# Substitutions in a nanobody designed against ParE

The starting design is a 113-residue nanobody modelled against the helices and an adjoining strand of ParE, a plasmid stabilization protein from Pseudomonadaceae.

Target: MLTIALTDKAQSDLEGIHEYYATICGSVVANRIVIDVLGELESLRTFSGLGRRSEFPGVRELVLGRYPYAAPYRVKGDQVQVLRVLHHSMDR

Starting nanobody: DVQLQASGGGSVQAGGSLRLSCVASQNISKFFVMGWYRQVPGSQRERVALIFKDITSYAGSVEGRFTISRDNAKNSIYLQMNNLKPEDSAVYYCRALGKSTYWGQGTQVTVSS

All structures and outcomes here are computed predictions, so real binding may differ. Numbering runs sequentially along each chain, with no antibody scheme.

In CDR1, F32 rests against target L6, Q11, L14 and L38. CDR2 covers the helical surface around target H18, N31, V34 and I35. CDR3 follows the strand, hydrogen bonding to the backbone of target I4 and L6, while its R95 and K99 form salt bridges with target E42 and D8.

## Step 1: F52Y and S57D

With F52Y and S57D in CDR2, the design ranks higher and becomes the parent sequence for the next step. Y52 keeps the ring's contacts with target H18 and V34, reaches N31 and I35, and hydrogen bonds to E15. D57 stays against target I35 and adds a salt bridge to R32.

Binder K53 also pairs with target E15, while L50 loses target I35. Better polar pairing plausibly explains the gain, though this step cannot divide the credit.

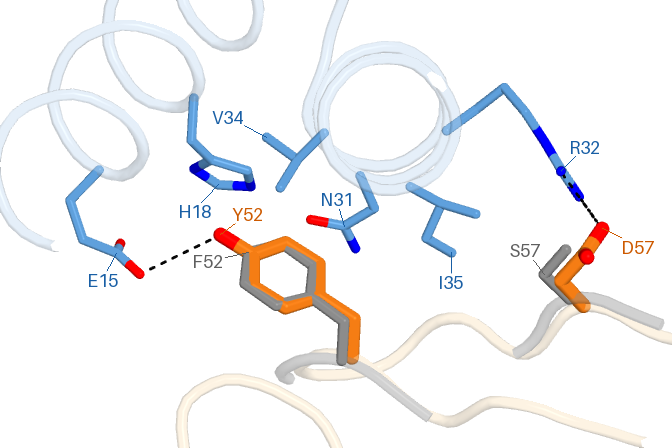
F52Y and S57D near target E15, H18, R32 and I35, with old side chains gray, new ones orange and target residues blue. Throughout, dashed lines are the polar contacts of just the one model drawn; the text goes by what most predictions agree on, which may be fewer bonds.

## Step 2: S100N and T101G

Combining S100N and T101G in CDR3 is expected to hurt. N100 settles against target Q79, but G101 loses threonine's hydrogen bonds to the backbone of target I4, and binder F32, V33 and Y52 shed some helix contacts. Glycine's flexibility may loosen the strand pairing.

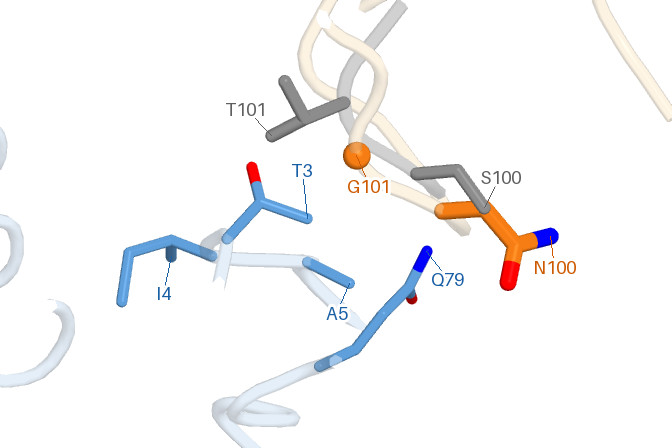
S100N and T101G beside target T3, I4, A5 and Q79.

## Step 3: K53R, I55S and R95M

K53R and I55S in CDR2, together with R95M in CDR3, improve the modelled interface, and all three carry forward. R53 retains the salt bridge to target E15, adding a hydrogen bond to H18 and contact with N31. S55 gives target N31 a hydrogen bond that isoleucine's side chain cannot.

M95 gives up the salt bridge to target E42 and finds no lasting partner, but framework Y37 now hydrogen bonds to that glutamate. The new bonds may outweigh the lost charge pair.

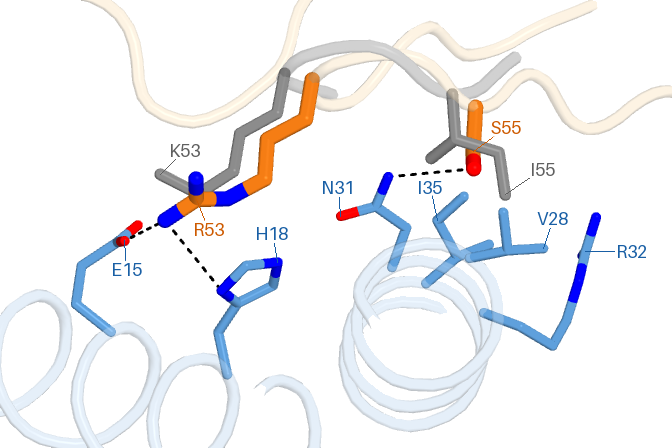
K53R and I55S with target E15, H18 and N31.

## Step 4: S100N

On its own, S100N scores level with the parent sequence and is not kept. Either small polar side chain hydrogen bonds to target Q79, which points to T101G as the likelier problem in step 2.

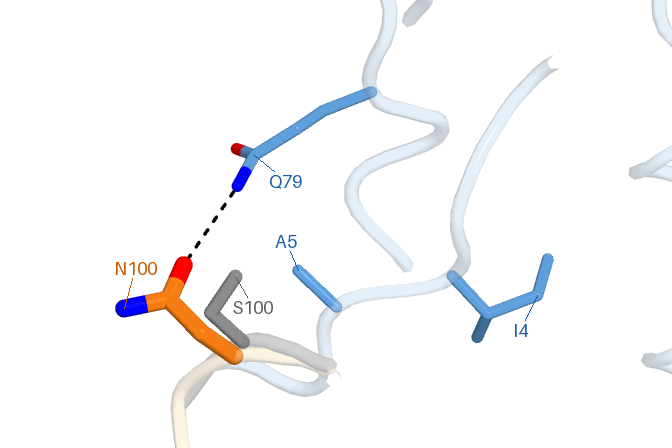
S100N next to target I4, A5 and Q79.

## Step 5: R53T

R53T ranks far lower. The model can no longer place the nanobody reliably, so there are no new contacts to interpret. Threonine is short and neutral, and presumably cannot reproduce arginine's reach across target E15, H18 and N31.

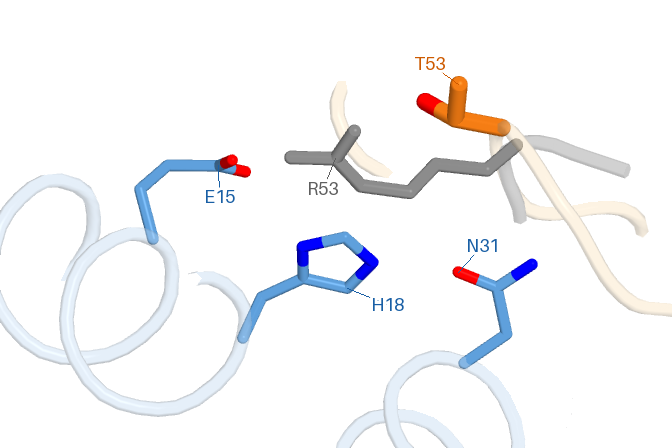
R53T laid onto the parent's pose, with target E15, H18 and N31.

## Step 6: G98T

G98T in CDR3 leaves the ranking about the same, and glycine stays. The backbone of G98 hydrogen bonds to target L6 and Q11, whereas T98 only grazes them. Binder K99 takes over the backbone pairing with target L6, and framework R45 gains a hydrogen bond with the target's own R45, which may compensate.

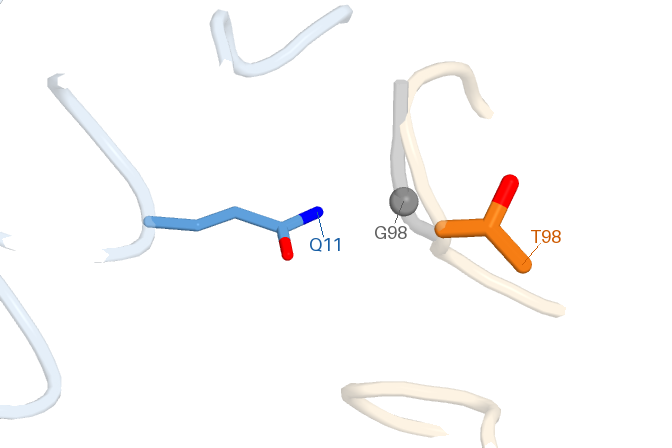
G98T beside target Q11.

## Step 7: F32L and Y52T

With F32L in CDR1 and Y52T in CDR2, the design is far less likely to bind, by the model, and has no dependable docked position. In the parent, F32 touches target L6, Q11, L14, E15, V34 and L38, and Y52 covers target H18, N31, V34 and I35. Smaller side chains probably leave this surface underfilled, though either substitution could be responsible.

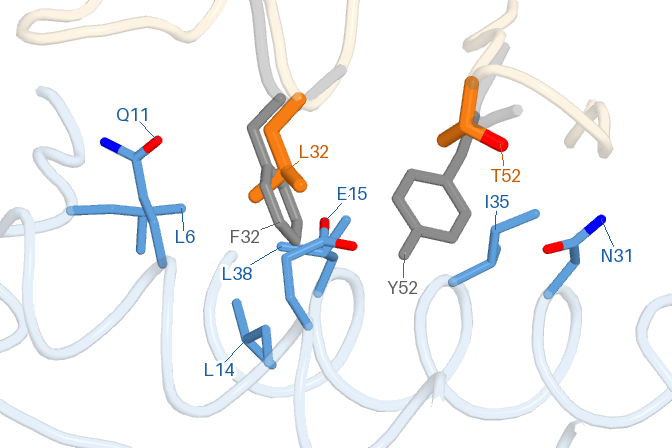
F32L and Y52T overlaid on the parent's pose, among target L6, L14, N31, I35 and L38.

## Step 8: T56Y

T56Y in CDR2 makes no appreciable difference to the ranking and is left out. Threonine only skims target R32, and tyrosine makes no consistent contact, so the ring seems to have nothing to work against. Binder V33 loses target L38 without evident cost.

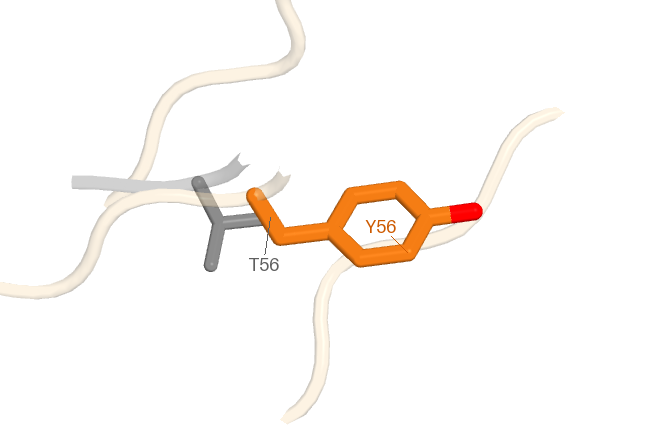
T56Y, with no target residue close enough to draw.

## Step 9: T101F

T101F scores far below the parent sequence. Threonine pairs with the backbone of target I4, while the phenylalanine variant has no trustworthy placement. A bulky ring may not fit where the two backbones come together.

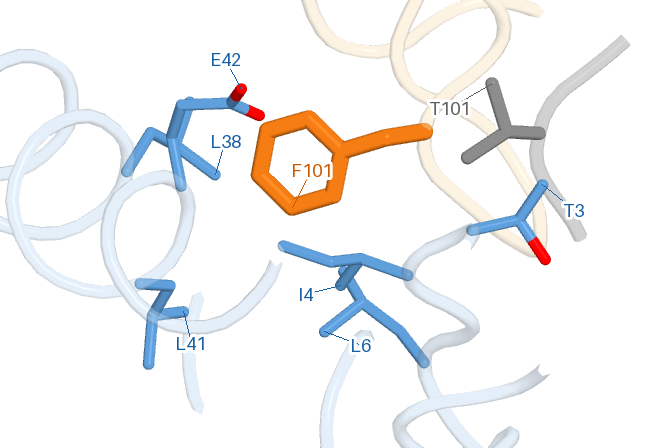
T101F with target T3, I4, L6, L38, L41 and E42.

## Step 10: R53H and S55V

After R53H and S55V, the modelled interface deteriorates. H53 still touches target H18 and N31 but loses the E15 salt bridge and the H18 hydrogen bond. V55 lies against target N31 and I35 without serine's hydrogen bond. Simple contact appears to be a poor replacement for these polar interactions.

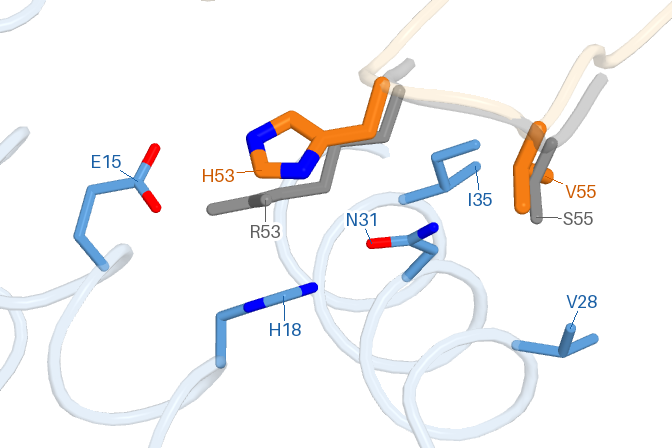
R53H and S55V near target E15, H18, N31 and I35.

## Step 11: K99N

K99N in CDR3 is expected to help and joins the parent sequence. It trades a salt bridge with target D8 for a hydrogen bond to target Q11, while binder R53 loses its hydrogen bond to target H18. These contacts do not obviously explain the gain, although a short amide may be easier to hold in place than a flexible lysine.

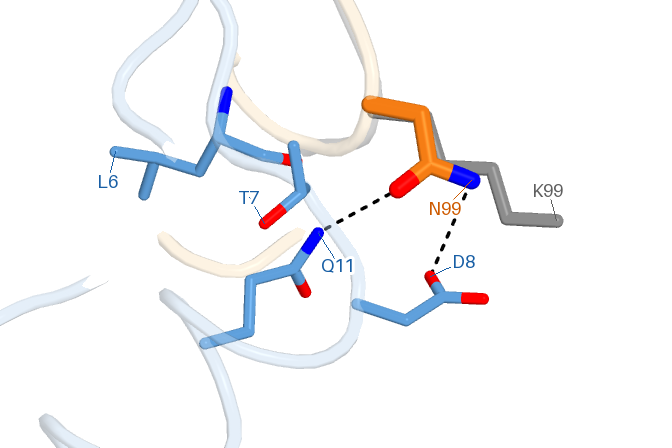
K99N alongside target L6, T7, D8 and Q11.

## Step 12: Y52F

The reversion Y52F ranks lower. The ring still meets target H18, N31, V34 and I35, but the hydrogen bond to E15 disappears. Elsewhere, binder Y37 and V33 lose target E42 and L38, while L50 regains target I35. Since only a hydroxyl is removed, that group appears to matter in its own right.

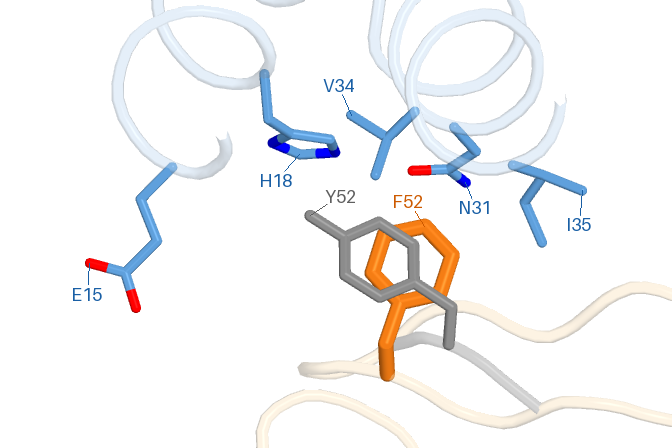
Y52F among target E15, H18, N31, V34 and I35.

## Step 13: Y52N

Y52N makes binding far less likely, by the model, and leaves the nanobody's position uncertain. Asparagine can hydrogen bond, but probably cannot both reach target E15 and cover V34 and I35 as tyrosine does. Set against step 12, losing the ring looks costlier than losing only the hydroxyl.

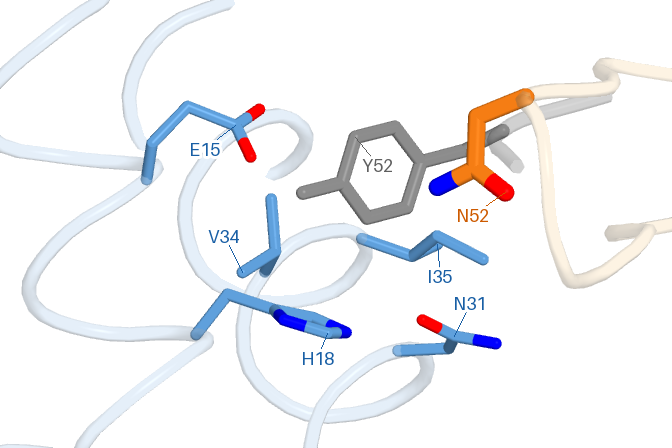
Y52N superimposed on the parent's pose, with target E15, H18, V34 and I35.

## Step 14: T101S

T101S ranks about even with the parent sequence, which keeps its threonine. Serine preserves the hydrogen bonds to the backbone of target I4, and binder D57 gains contact with target R32. Together with the glycine and phenylalanine variants, this suggests that a small hydroxyl side chain suits the position and the methyl group is optional.

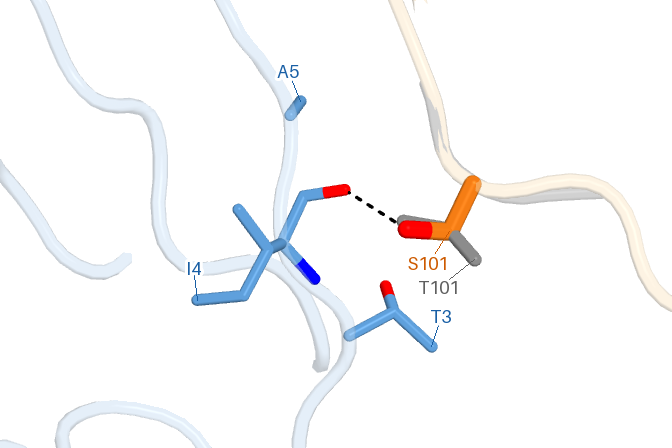
T101S against target T3, I4 and A5.

## Step 15: D54H

D54H in CDR2 scores below the parent sequence. Aspartate hydrogen bonds to target N31, whereas histidine holds no stable contact, perhaps because its larger ring cannot adopt the same geometry. Binder Y37 also stops resting against target E42.

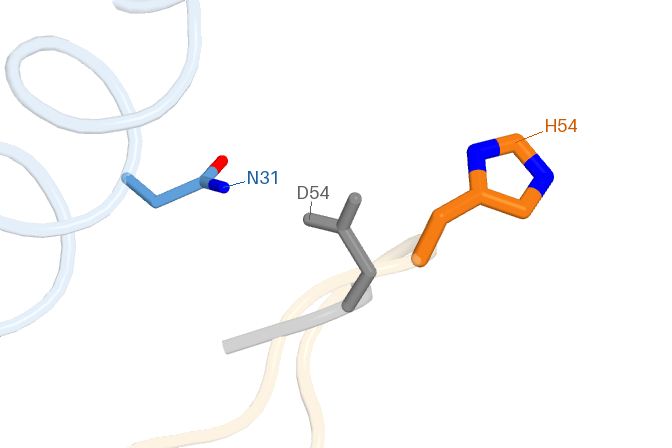
D54H beside target N31.

## Step 16: D57G

D57G is expected to hurt. Aspartate leans on target I35, which glycine hardly reaches, and binder D54 loses its hydrogen bond to target N31. Removing the side chain may both reduce contact and loosen CDR2.

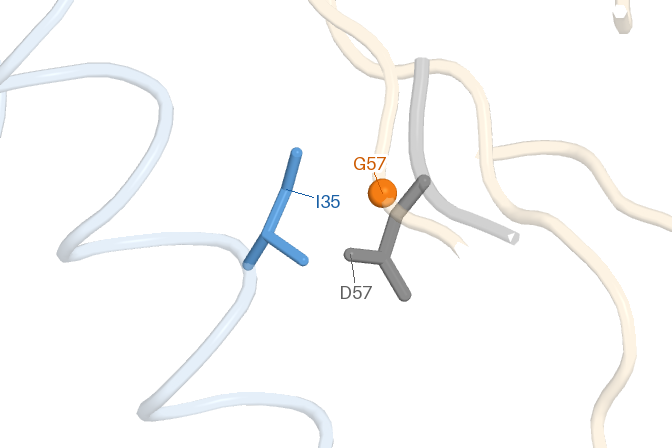
D57G next to target I35.

## Step 17: V33A

With V33A in CDR1, the modelled interface improves, and the substitution is kept. Alanine largely gives up valine's contact with target L38. In return, binder L50 meets target I35, R53 recovers its hydrogen bond to target H18, and framework R45 makes a backbone hydrogen bond with target R45. A smaller residue may let the surrounding surface seat better.

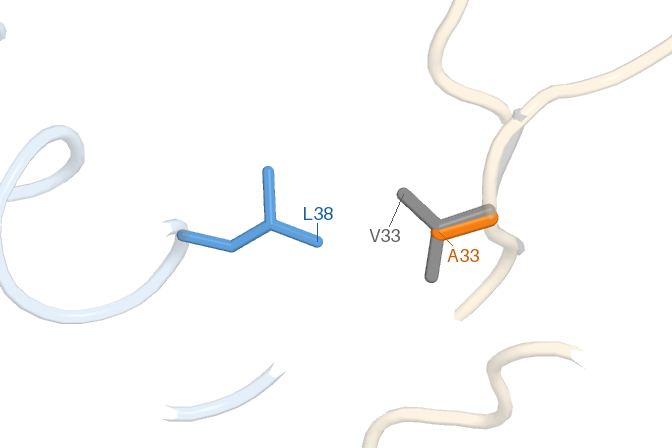
V33A beside target L38.

## Step 18: K30R, Y52F and R53K

Together, K30R, Y52F and R53K rank lower. CDR1 position 30 has no persistent target contact with either side chain. F52 loses the hydrogen bond to target E15, and K53 keeps its salt bridge but drops the hydrogen bond to target H18 and contact with N31. The CDR2 losses are the likelier cause, consistent with step 12.

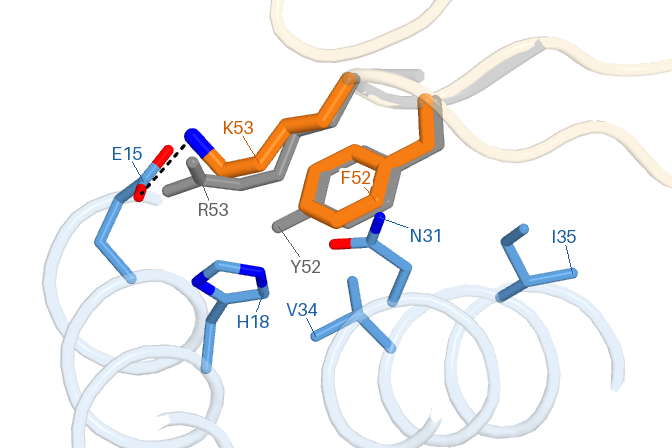
Y52F and R53K with target E15, H18 and N31.

## Step 19: Y52F, R53A and N99Q

The combination of Y52F, R53A and N99Q scores far below the parent sequence. F52 keeps its ring contacts, but neither it nor A53 bonds to target E15, and alanine also loses target H18 and N31. Q99 hydrogen bonds only to target D8, where the parent's N99 now reaches both D8 and Q11.

Binder F32, Y37 and R45 also lose packing against target E15, E42 and M1, respectively. Stripping target E15 of its partners may explain much of the drop, but no substitution is isolated here.

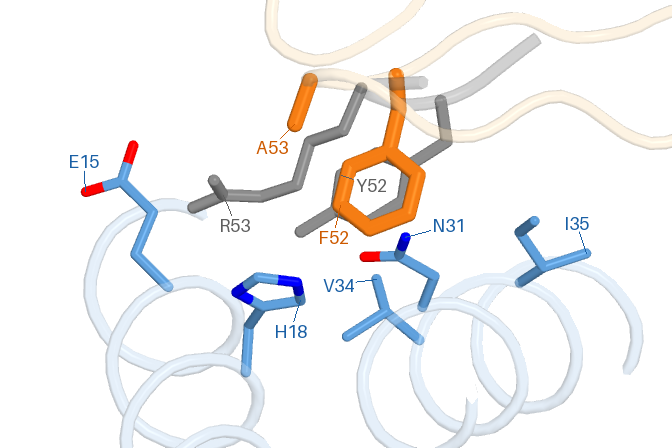
Y52F and R53A near target E15, H18, N31, V34 and I35.

## The resulting design

The best design is the one from step 17. It carries V33A, F52Y, K53R, I55S, S57D, R95M and K99N, ranks far higher than the start, and has a confidently predicted interface.

Final nanobody: DVQLQASGGGSVQAGGSLRLSCVASQNISKFFAMGWYRQVPGSQRERVALIYRDSTDYAGSVEGRFTISRDNAKNSIYLQMNNLKPEDSAVYYCMALGNSTYWGQGTQVTVSS

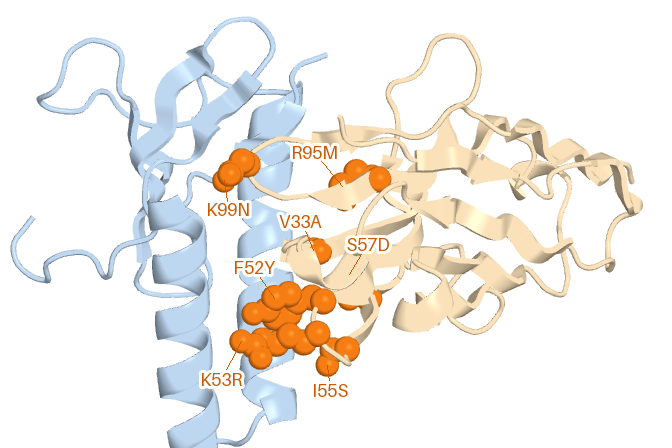
The final complex, with the target pale blue, the nanobody pale orange and side chains that differ from the start as orange spheres.

## What ParE wants from a binder

On the helices, the predictions favor aromatic rings bordered by polar groups. Binder F32 covers the patch around target L6, L14 and L38, though it is never varied alone. Tyrosine at 52 and arginine at 53 have the strongest support, both engaging target E15 and H18. Short polar D54 and S55 suit target N31, D57 complements target R32 and I35, and alanine is preferred to valine at binder position 33.

Along the strand, the predictions favor backbone pairing with target I4 and L6, supported by nonpolar L97 and by threonine or serine at binder position 101. Asparagine at 99 serves target D8 and Q11, and serine or asparagine at 100 serves target Q79. Framework Y37, Q44 and R45 extend the interface to target M1, E42, R45 and T46.

The predictions argue against removing the ring or hydroxyl at binder position 52, shortening or neutralizing 53, and placing histidine at 54, glycine at 57, or a bulky ring (and probably glycine) at 101.